Biochemist: The target is an archaeal 4Fe-4S ferredoxin: MGKSKKKTGRSVRYVNMLKRLYRHADFLAKLTKLSFIQKRIDKSTVNDEMIYLTKDKVIPINQEVEKPTDMVLPSEVVEYFVNKTKYHWIMNFCICRDSLKCEDYPRQLGCLFMGEPVVGINPAFGRLVTKEEALEHLKKCREAGLVHVIGRNELDAKWLGIGPGSKLLTICNCCPCCCITRYAPKVKFVGNTLKKMSGVEIKVTDKCIGCGTCTRGVCFANAIEIIDNKAVINEECRGCGRCVDICPQKAIELIINDDNFIKNSIKRIDELVDLT

The starting minibinder is: MFIFFMFEDDEEILEFLRQMREFVRRTPLSREERRQMRRALREADELREEAIEEDEEDLDDDDGREKRREIREARRRIEDQVEDLIRELARQRR

The predicted pose of the binder on its target:
């Protein structure tokens, strides 16, 4: 008989050590400003892209067209890929929330990984699931207030000890408080790889009274300031819609300038990851 | 976190450490910054060492013997440079 079974992905010990290292992320993020570090990071992330999806709840539902192929909700992006792929792996934890001992969002509602490499993930961290179980998990994540971010992230292949990353599709169930996405304004490669859906814009209207509700634990990118009693949103916004949802004055609106924003998100992801 | 995931080979890690030593020499760091950097470096190196041990376990045939020795040599070179940097951070004037 040949050699023993191939060892599964990263050990529990390795991942626990990684969680400890993540507690230093604020300091480590400062180091990424050094040009020699940025150059090497750019090389390793050149093929990465993650799309921050908008919350379904804030999408204008007044659609008059009932075509079988029309997709109108951002969650349909992730559902498309769940239905397209053979292998679905649910993590027992979100590594970011678990590392920081998050008290605001469920730590056990972890990432969904898809693609052939997921069979190599250490079973201590999660399990293969059916399409139906994957869709139910994603629904639970949305009900808990998490927002989906989907795409190719080479770091996931590396820390899980699996690959190739070109065959691995990540669905992050993102929180505004602990997720690595909060470094998008501070860390160049995070900001460069993290995209919003095509044509999505967030606008502050005259209904705004400057209450500041949207600046406290809502915006993962810290893109909102109160200036002269009005919320001002800068270019770090990724269109998640949390601020639209929470505003007590309904003063923040979502605008979609691309009729094909769902289909265009799917096309971008199809080009990044080989799921066949 | 970023240290292991960004570099593809040992020569890149050694060059990173050289650049970091030069940065530390040129840049006054606060007491807290030095402590944070020492802890982050030690934990990153421990993580790298664990990954190396896991990779070595996958090289159980005769073809893997030479590769395991190459990996251990590179491991020692990097460990030495990490320890030197940690020592330098501990010695900076308070």
């Amino acid at each position: 008989m040949g050699k023993s079974k191939k060892k599964t992905g990263r050990s529990v010990r390795y991942v626990n050590m990684l969680k400890r290292l993540y507690r230093h992320a604020d300091f480590l993020a400062k180091l990424t400003k050094l040009s020699f570090i940025q150059k090497r990071i750019d090389k390793s992330t050149v093929n990465d892209e993650m799309i921050y999806l908008t919350k379904d709840k804030v999408i204008p539902i007044n659609q008059e067209v009932e075509k079988p192929t029309d997709m109108v909700l951002p969650s349909e992006v992730v559902e498309y890929f769940v239905n397209k792929t053979k292998y679905h792996w649910i993590m027992n934890f979100c590594i970011c929330r678990d590392s920081l001992k998050c008290e605001d969002y469920p730590r056990q509602l972890g990432c969904l990984f898809m693609g052939e490499p997921v069979v190599g993930i250490n079973p201590a961290f999660g399990r293969l699931v059916t399409k139906e179980e994957a869709l139910e998990h994603l629904k639970k994540c949305r009900e808990a207030g998490l927002v989906h971010v989907i795409g190719r992230n080479e770091l996931d292949a590396k820390w899980l000890g699996i690959g190739p990353g070109s065959k691995l599709l990540t669905i992050c169930n993102c929180c505004p408080c602990c997720c690595i996405t909060r470094y998008a304004p501070k860390v160049k490669f995070v900001g460069n790889t993290l995209k919003k859906m095509s044509g999505v814009e967030i606008k502050v209207t005259d209904k705004c009274i400057g209450c500041g509700t949207c600046t406290r634990g809502v915006c993962f990118a810290n893109a909102i300031e109160i200036i002269d009693n009005k919320a001002v949103i800068n270019e770090e916004c990724r269109g998640c819609g949390r601020c639209v949802d929470i505003c007590p004055q309904k003063a923040i609106e979502l605008i979609i300038n691309d009729d094909n924003f769902i289909k265009n998100s799917i096309k971008r992801i199809d080009e990044l990851v080989d799921l066949t | 976190m970023f240290i292991f995931f960004m570099f593809e080979d040992d020569e890149e890690i050694l060059e990173f450490l050289r650049q970091m030593r030069e940065f530390v020499r040129r840049t006054p760091l606060s007491r807290e910054e030095r402590r944070q950097m020492r802890r982050a470096l030690r934990e990153a190196d421990e993580l790298r060492e664990e990954a190396i041990e896991e990779d070595e376990e996958d090289l159980d045939d005769d073809d893997g013997r030479e590769k395991r020795r190459e990996i251990r040599e590179a491991r020692r070179r990097i460990e030495d440079q990490v320890e030197d940097l940690i020592r330098e951070l501990a010695r900076q004037r308070r």

Structural biologist: All the structures and binding outcomes we discuss are computed, not measured.

Biochemist: The first round combines Q36Y and E50W. The binder's Gln36 touches target Phe27, while its Glu50 lies against target Arg13, Tyr14 and Met17, forming a salt bridge with the arginine. What happens?

Structural biologist: Predicted affinity decreases sharply, so neither edit stays. Tyr36 keeps target Phe27 and adds His24, but Trp50 touches only Arg13, with no salt bridge. Losing that charge pair may be costly, though the edits aren't tested separately.

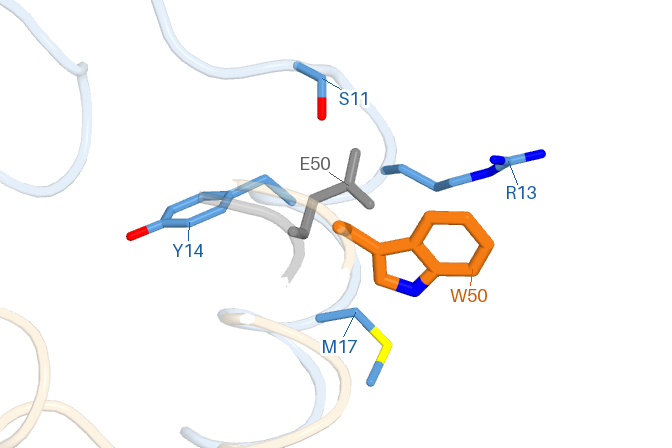
E50W, with the old side chain gray, the new one orange, and target Ser11, Arg13, Tyr14 and Met17 blue. The close-ups each come from a single predicted structure, whose polar contacts are dashed; the description keeps to bonds found in a majority of the models.

Biochemist: What about E54D? Binder Glu54 makes a salt bridge with target Arg10 and hydrogen bonds to the side chain and backbone of Ser11.

Structural biologist: That is expected to reduce affinity, and it is dropped. Asp54 keeps the hydrogen bonds but loses target Arg10. One methylene shorter, it probably cannot reach both partners.

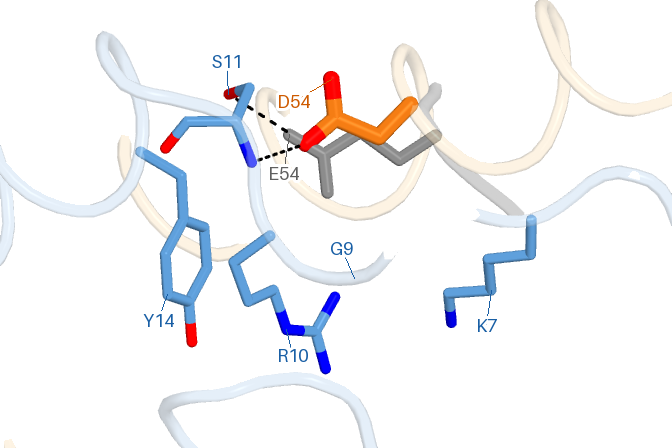
E54D with target Lys7, Gly9, Arg10, Ser11 and Tyr14.

Biochemist: And L47M with E50Y? Binder Leu47 rests against target Tyr14, Met17 and Leu18, a helical turn from where Glu50 pairs with target Arg13.

Structural biologist: This variant is predicted to bind much more weakly, so the starting design stands. Met47 adds target Leu21, and Tyr50 keeps the glutamate's neighbours but loses the salt bridge. That again suggests the charge matters, although the methionine could share the blame.

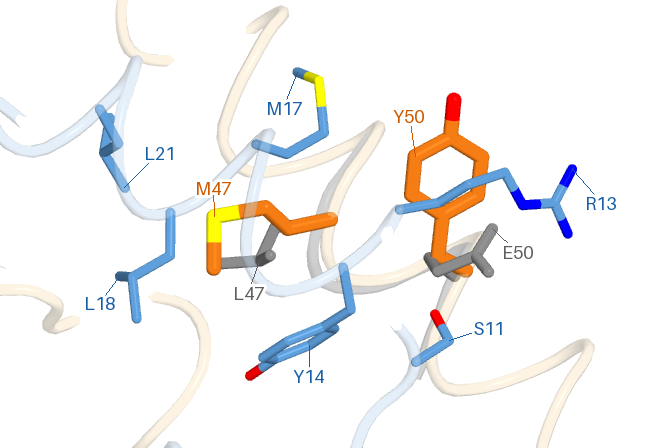
L47M and E50Y with target Ser11, Arg13, Tyr14, Met17, Leu18 and Leu21.

Biochemist: Binder Ala40, also in the third helix, sits against target His24 and Leu28. How does A40E fare?

Structural biologist: It is predicted to be strongly deleterious and is discarded. The binder can't be placed reliably, so there are no new contacts to interpret. Plausibly, a carboxylate pays too much to shed water against this largely hydrophobic patch.

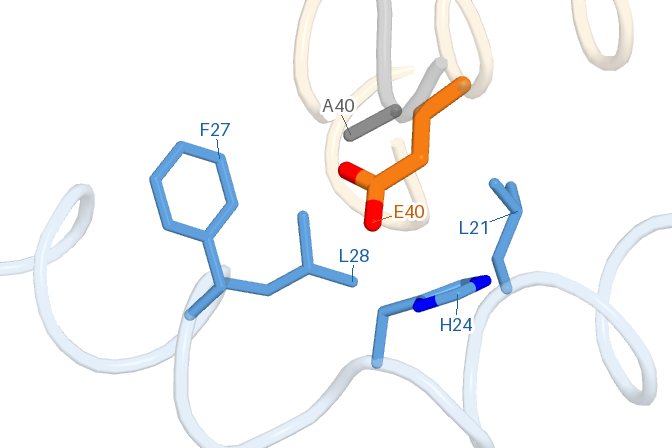
A40E with target Leu21, His24, Phe27 and Leu28.

Biochemist: What does A40F do at the same spot?

Structural biologist: Predicted affinity hardly changes, and the alanine stays. Phe40 contacts target Leu21, Phe27 and Leu28, while binder Met1 loses Leu21. There seems to be room for a nonpolar ring, which suggests that glutamate's problem is charge more than size.

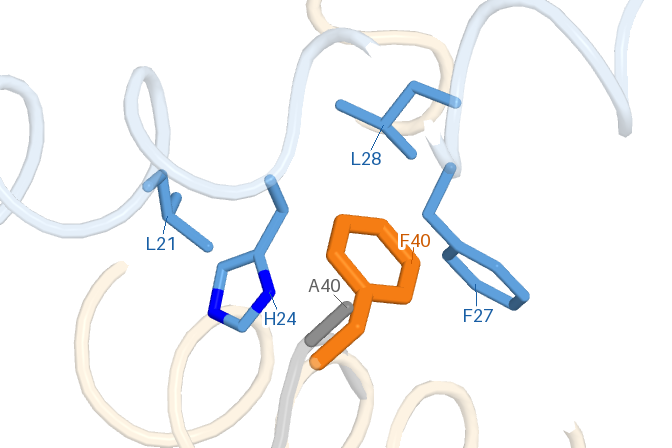
A40F with target Leu21, His24, Phe27 and Leu28.

Biochemist: Glu8, in the loop after the binder's first helix, forms a salt bridge with target Lys158. What comes of E8I?

Structural biologist: It is predicted to be neutral and isn't kept. Ile8 touches target Arg40 instead, and contacts around the binder's N-terminus rearrange. Either the salt bridge contributes little or the new contacts compensate.

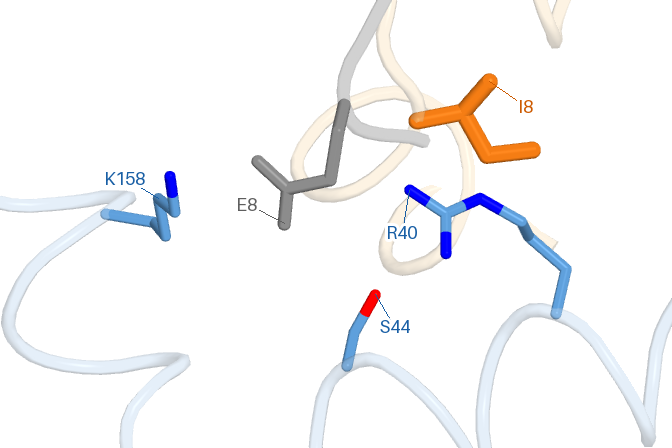
E8I with target Arg40, Ser44 and Lys158.

Biochemist: Next come M37W and A40V together. Binder Met37 touches target Phe27, and Ala40 still faces target His24 and Leu28.

Structural biologist: The pair is predicted to destabilize the complex, so the start remains the best design so far. The binder adopts a different pose, with Trp37 on target Phe27 and Val40 on His24 and Phe27. The bulky indole or the branched valine may fit the original arrangement poorly, but I can't separate their effects.

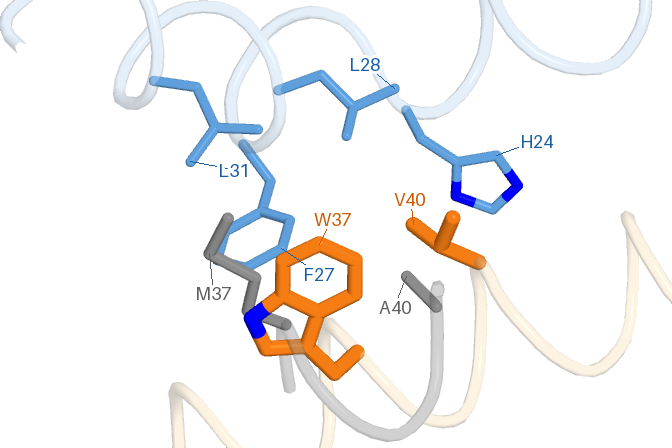
M37W and A40V with target His24, Phe27, Leu28 and Leu31, the old binder superimposed on the new pose.

Biochemist: Back in the binder's loop, Phe7 leans on target Arg40. What about F7D?

Structural biologist: Predicted affinity increases, making this the best design so far. Asp7 forms a salt bridge with target Lys158, and the pose shifts. Binder Phe4 gains target Ile41, and binder Phe16 and Gln19 gain Arg40, while the binder's Met1 and Met6 lose some contacts. The benefit may come from the charge pair, the repositioning or both.

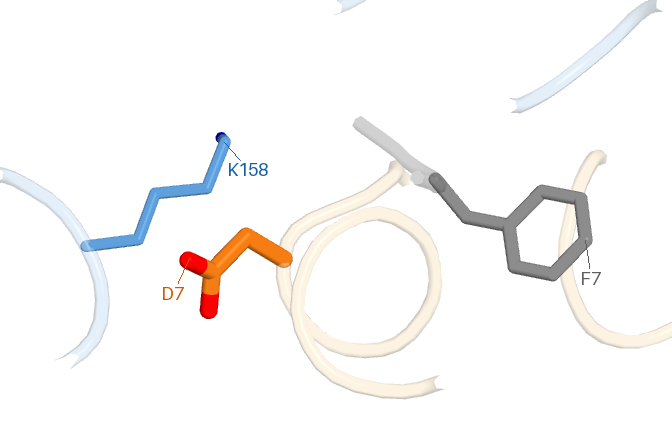
F7D with target Lys158, the old binder superimposed on the new pose.

Biochemist: With F7D carried forward, what does L47M do alone? Binder Leu47 still meets target Tyr14, Met17 and Leu18.

Structural biologist: It is expected to reduce affinity, so leucine stays. Met47 has the same partners, but binder Glu43 and Ala51 lose their hydrogen bonds to target His24 and Arg10, even as Glu50 gains one to target Ser11. Leucine's branched shape may seat this helix better than flexible methionine does.

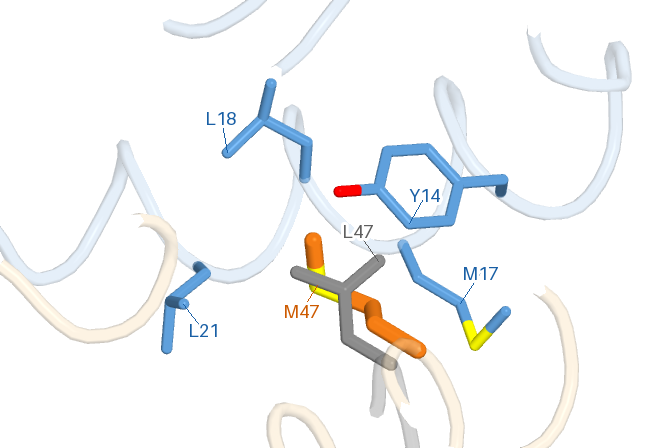
L47M with target Tyr14, Met17, Leu18 and Leu21.

Biochemist: In the binder's second helix, Gln19 touches target Phe36 and hydrogen bonds to Arg40. What is the effect of Q19G?

Structural biologist: The variant is predicted to bind about as tightly, and it isn't adopted. Gly19 only grazes target Phe36, and binder Phe16 loses Arg40. Meanwhile, binder Met37 and Ala44 pick up target Leu31 and Leu21, which may offset the losses.

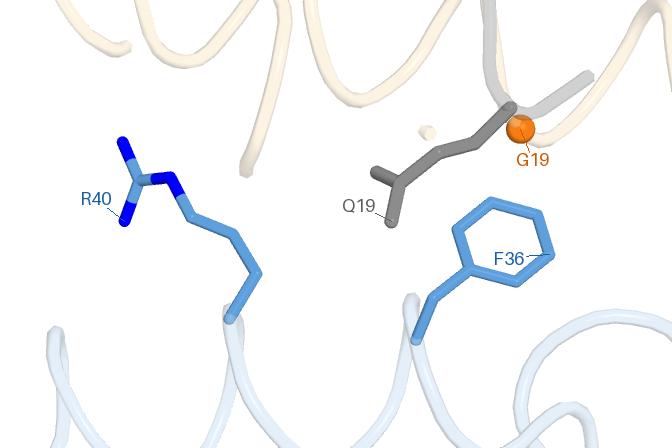
Q19G with target Phe36 and Arg40.

Biochemist: How about I3M with F5M, in the binder's first helix? In the current pose, Ile3 contacts target Leu18, Leu155 and Lys158, and Phe5 contacts target Arg40.

Structural biologist: Together they are predicted to be neutral, and neither is retained. Both methionines keep the existing partners, and Met3 adds target Trp159. These positions appear to tolerate another hydrophobic side chain, unless opposing effects cancel.

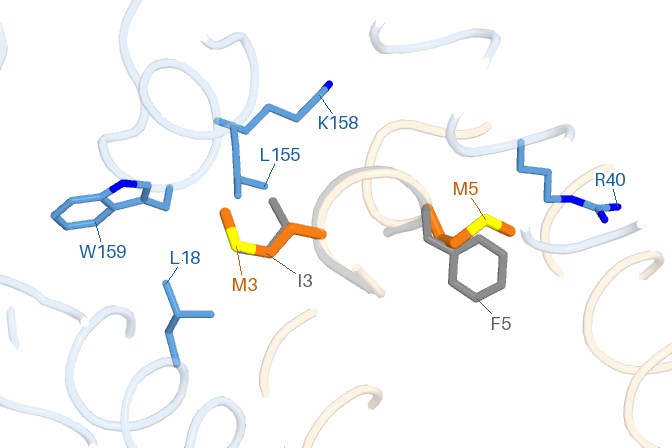
I3M and F5M with target Leu18, Arg40, Leu155, Lys158 and Trp159.

Biochemist: And F2H with E43D? Binder Phe2 now lies against target Leu21 and Leu28, and binder Glu43 hydrogen bonds to target His24.

Structural biologist: This design is predicted to bind more tightly and becomes the best design so far. The pose shifts, leaving His2 just brushing target Ser44 and Leu155. Asp43 keeps the hydrogen bond, nestles against target Arg20, Leu21 and His24, and forms a salt bridge with Arg20. Binder Ala40 and Ala44 regain target His24 and Leu21, although Phe4 loses target Ile41 and Gln19 its bond to target Arg40. The shorter acid may let the third helix settle closer, but neither edit can be credited alone.

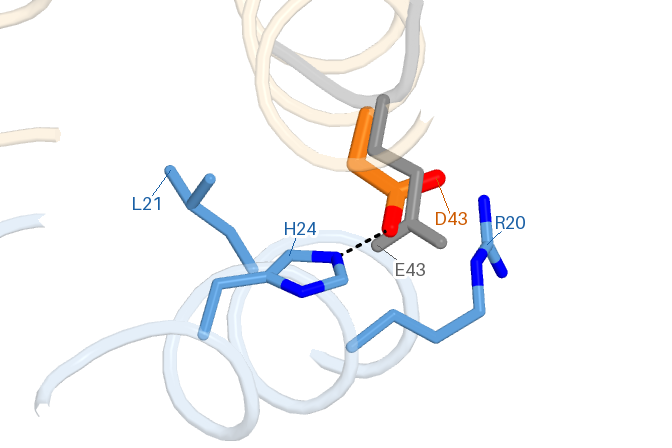
E43D with target Arg20, Leu21 and His24.

Biochemist: On that design, binder Gln19 still touches target Phe36. What does Q19N do?

Structural biologist: Predicted affinity decreases, so glutamine stays. Asn19 keeps target Phe36, but binder Phe23 loses it, while binder Phe4 gains target Ile37 and Arg40. The lost aromatic contact might matter. Still, glycine is tolerated here in the earlier design, so side-chain length alone doesn't explain this.

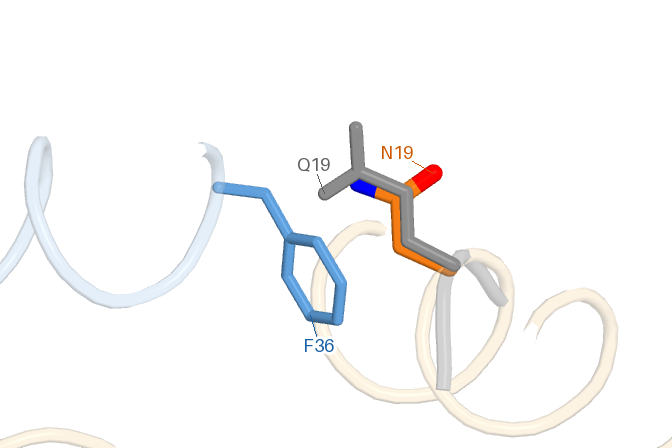
Q19N with target Phe36.

Biochemist: What about D58N with E73R? Binder Asp58 scarcely reaches target Lys7, and Glu73, in the binder's fourth helix, has no consistent partner on the target.

Structural biologist: Predicted affinity is essentially unchanged, and both edits are left out. Asn58 rests against target Lys7, while Arg73 makes no lasting contact. Both positions are probably too peripheral to matter much.

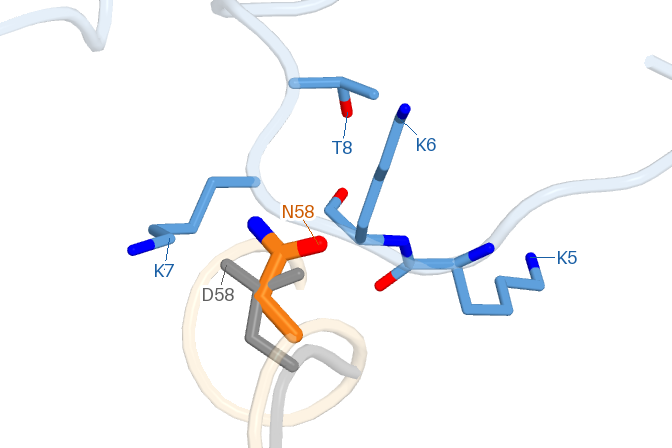
D58N with target Lys5, Lys6, Lys7 and Thr8.

Biochemist: Which design is best overall?

Structural biologist: The one carrying F2H, F7D and E43D. It is predicted to bind far more tightly than the start, and its interface is modelled with confidence. Its sequence is: MHIFFMDEDDEEILEFLRQMREFVRRTPLSREERRQMRRALRDADELREEAIEEDEEDLDDDDGREKRREIREARRRIEDQVEDLIRELARQRR

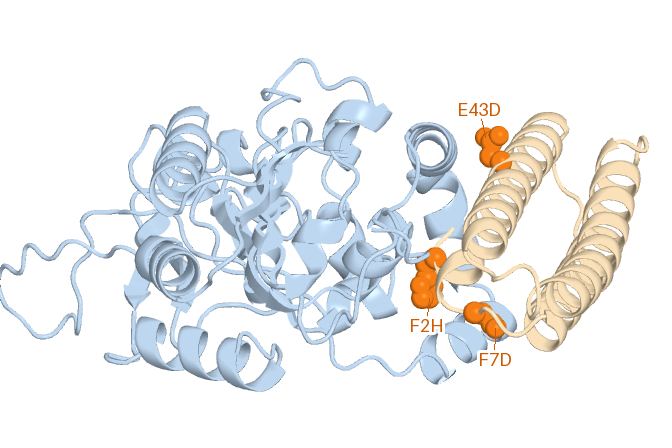
The whole final complex, with the target pale blue, the binder pale orange and the side chains that differ from the start as orange spheres.

Biochemist: So what does this target want from a binder?

Structural biologist: The predictions favor hydrophobic contacts bordered by acids that reach the target's basic residues. Along the binder's third helix, Asp43 and Glu46 pair with target Arg20, Glu50 with Arg13, and Glu54 and Asp55 with Arg10. Reach seems to matter: glutamate is favored at 54, while aspartate is favored at 43, at least alongside His2. Aspartate is also preferred to phenylalanine at binder position 7, though its salt bridge to target Lys158 is not among the final contacts.

For the nonpolar core, the predictions favor binder Leu47 against target Tyr14, Met17 and Leu18, with binder Met37, Ala40 and Ala44 meeting target Phe27, His24 and Leu21. From the second helix, binder Phe16, Gln19, Met20 and Phe23 surround target Phe36, and binder Glu12 pairs with target Lys43, though of these only Gln19 is varied.

They argue against glutamate at binder position 40, methionine at 47, aspartate at 54 and asparagine at 19. Aromatic replacements for Glu50, and Trp37 with Val40, also look best avoided, though that evidence comes only from paired edits. Extra contacts alone do not reliably raise predicted affinity.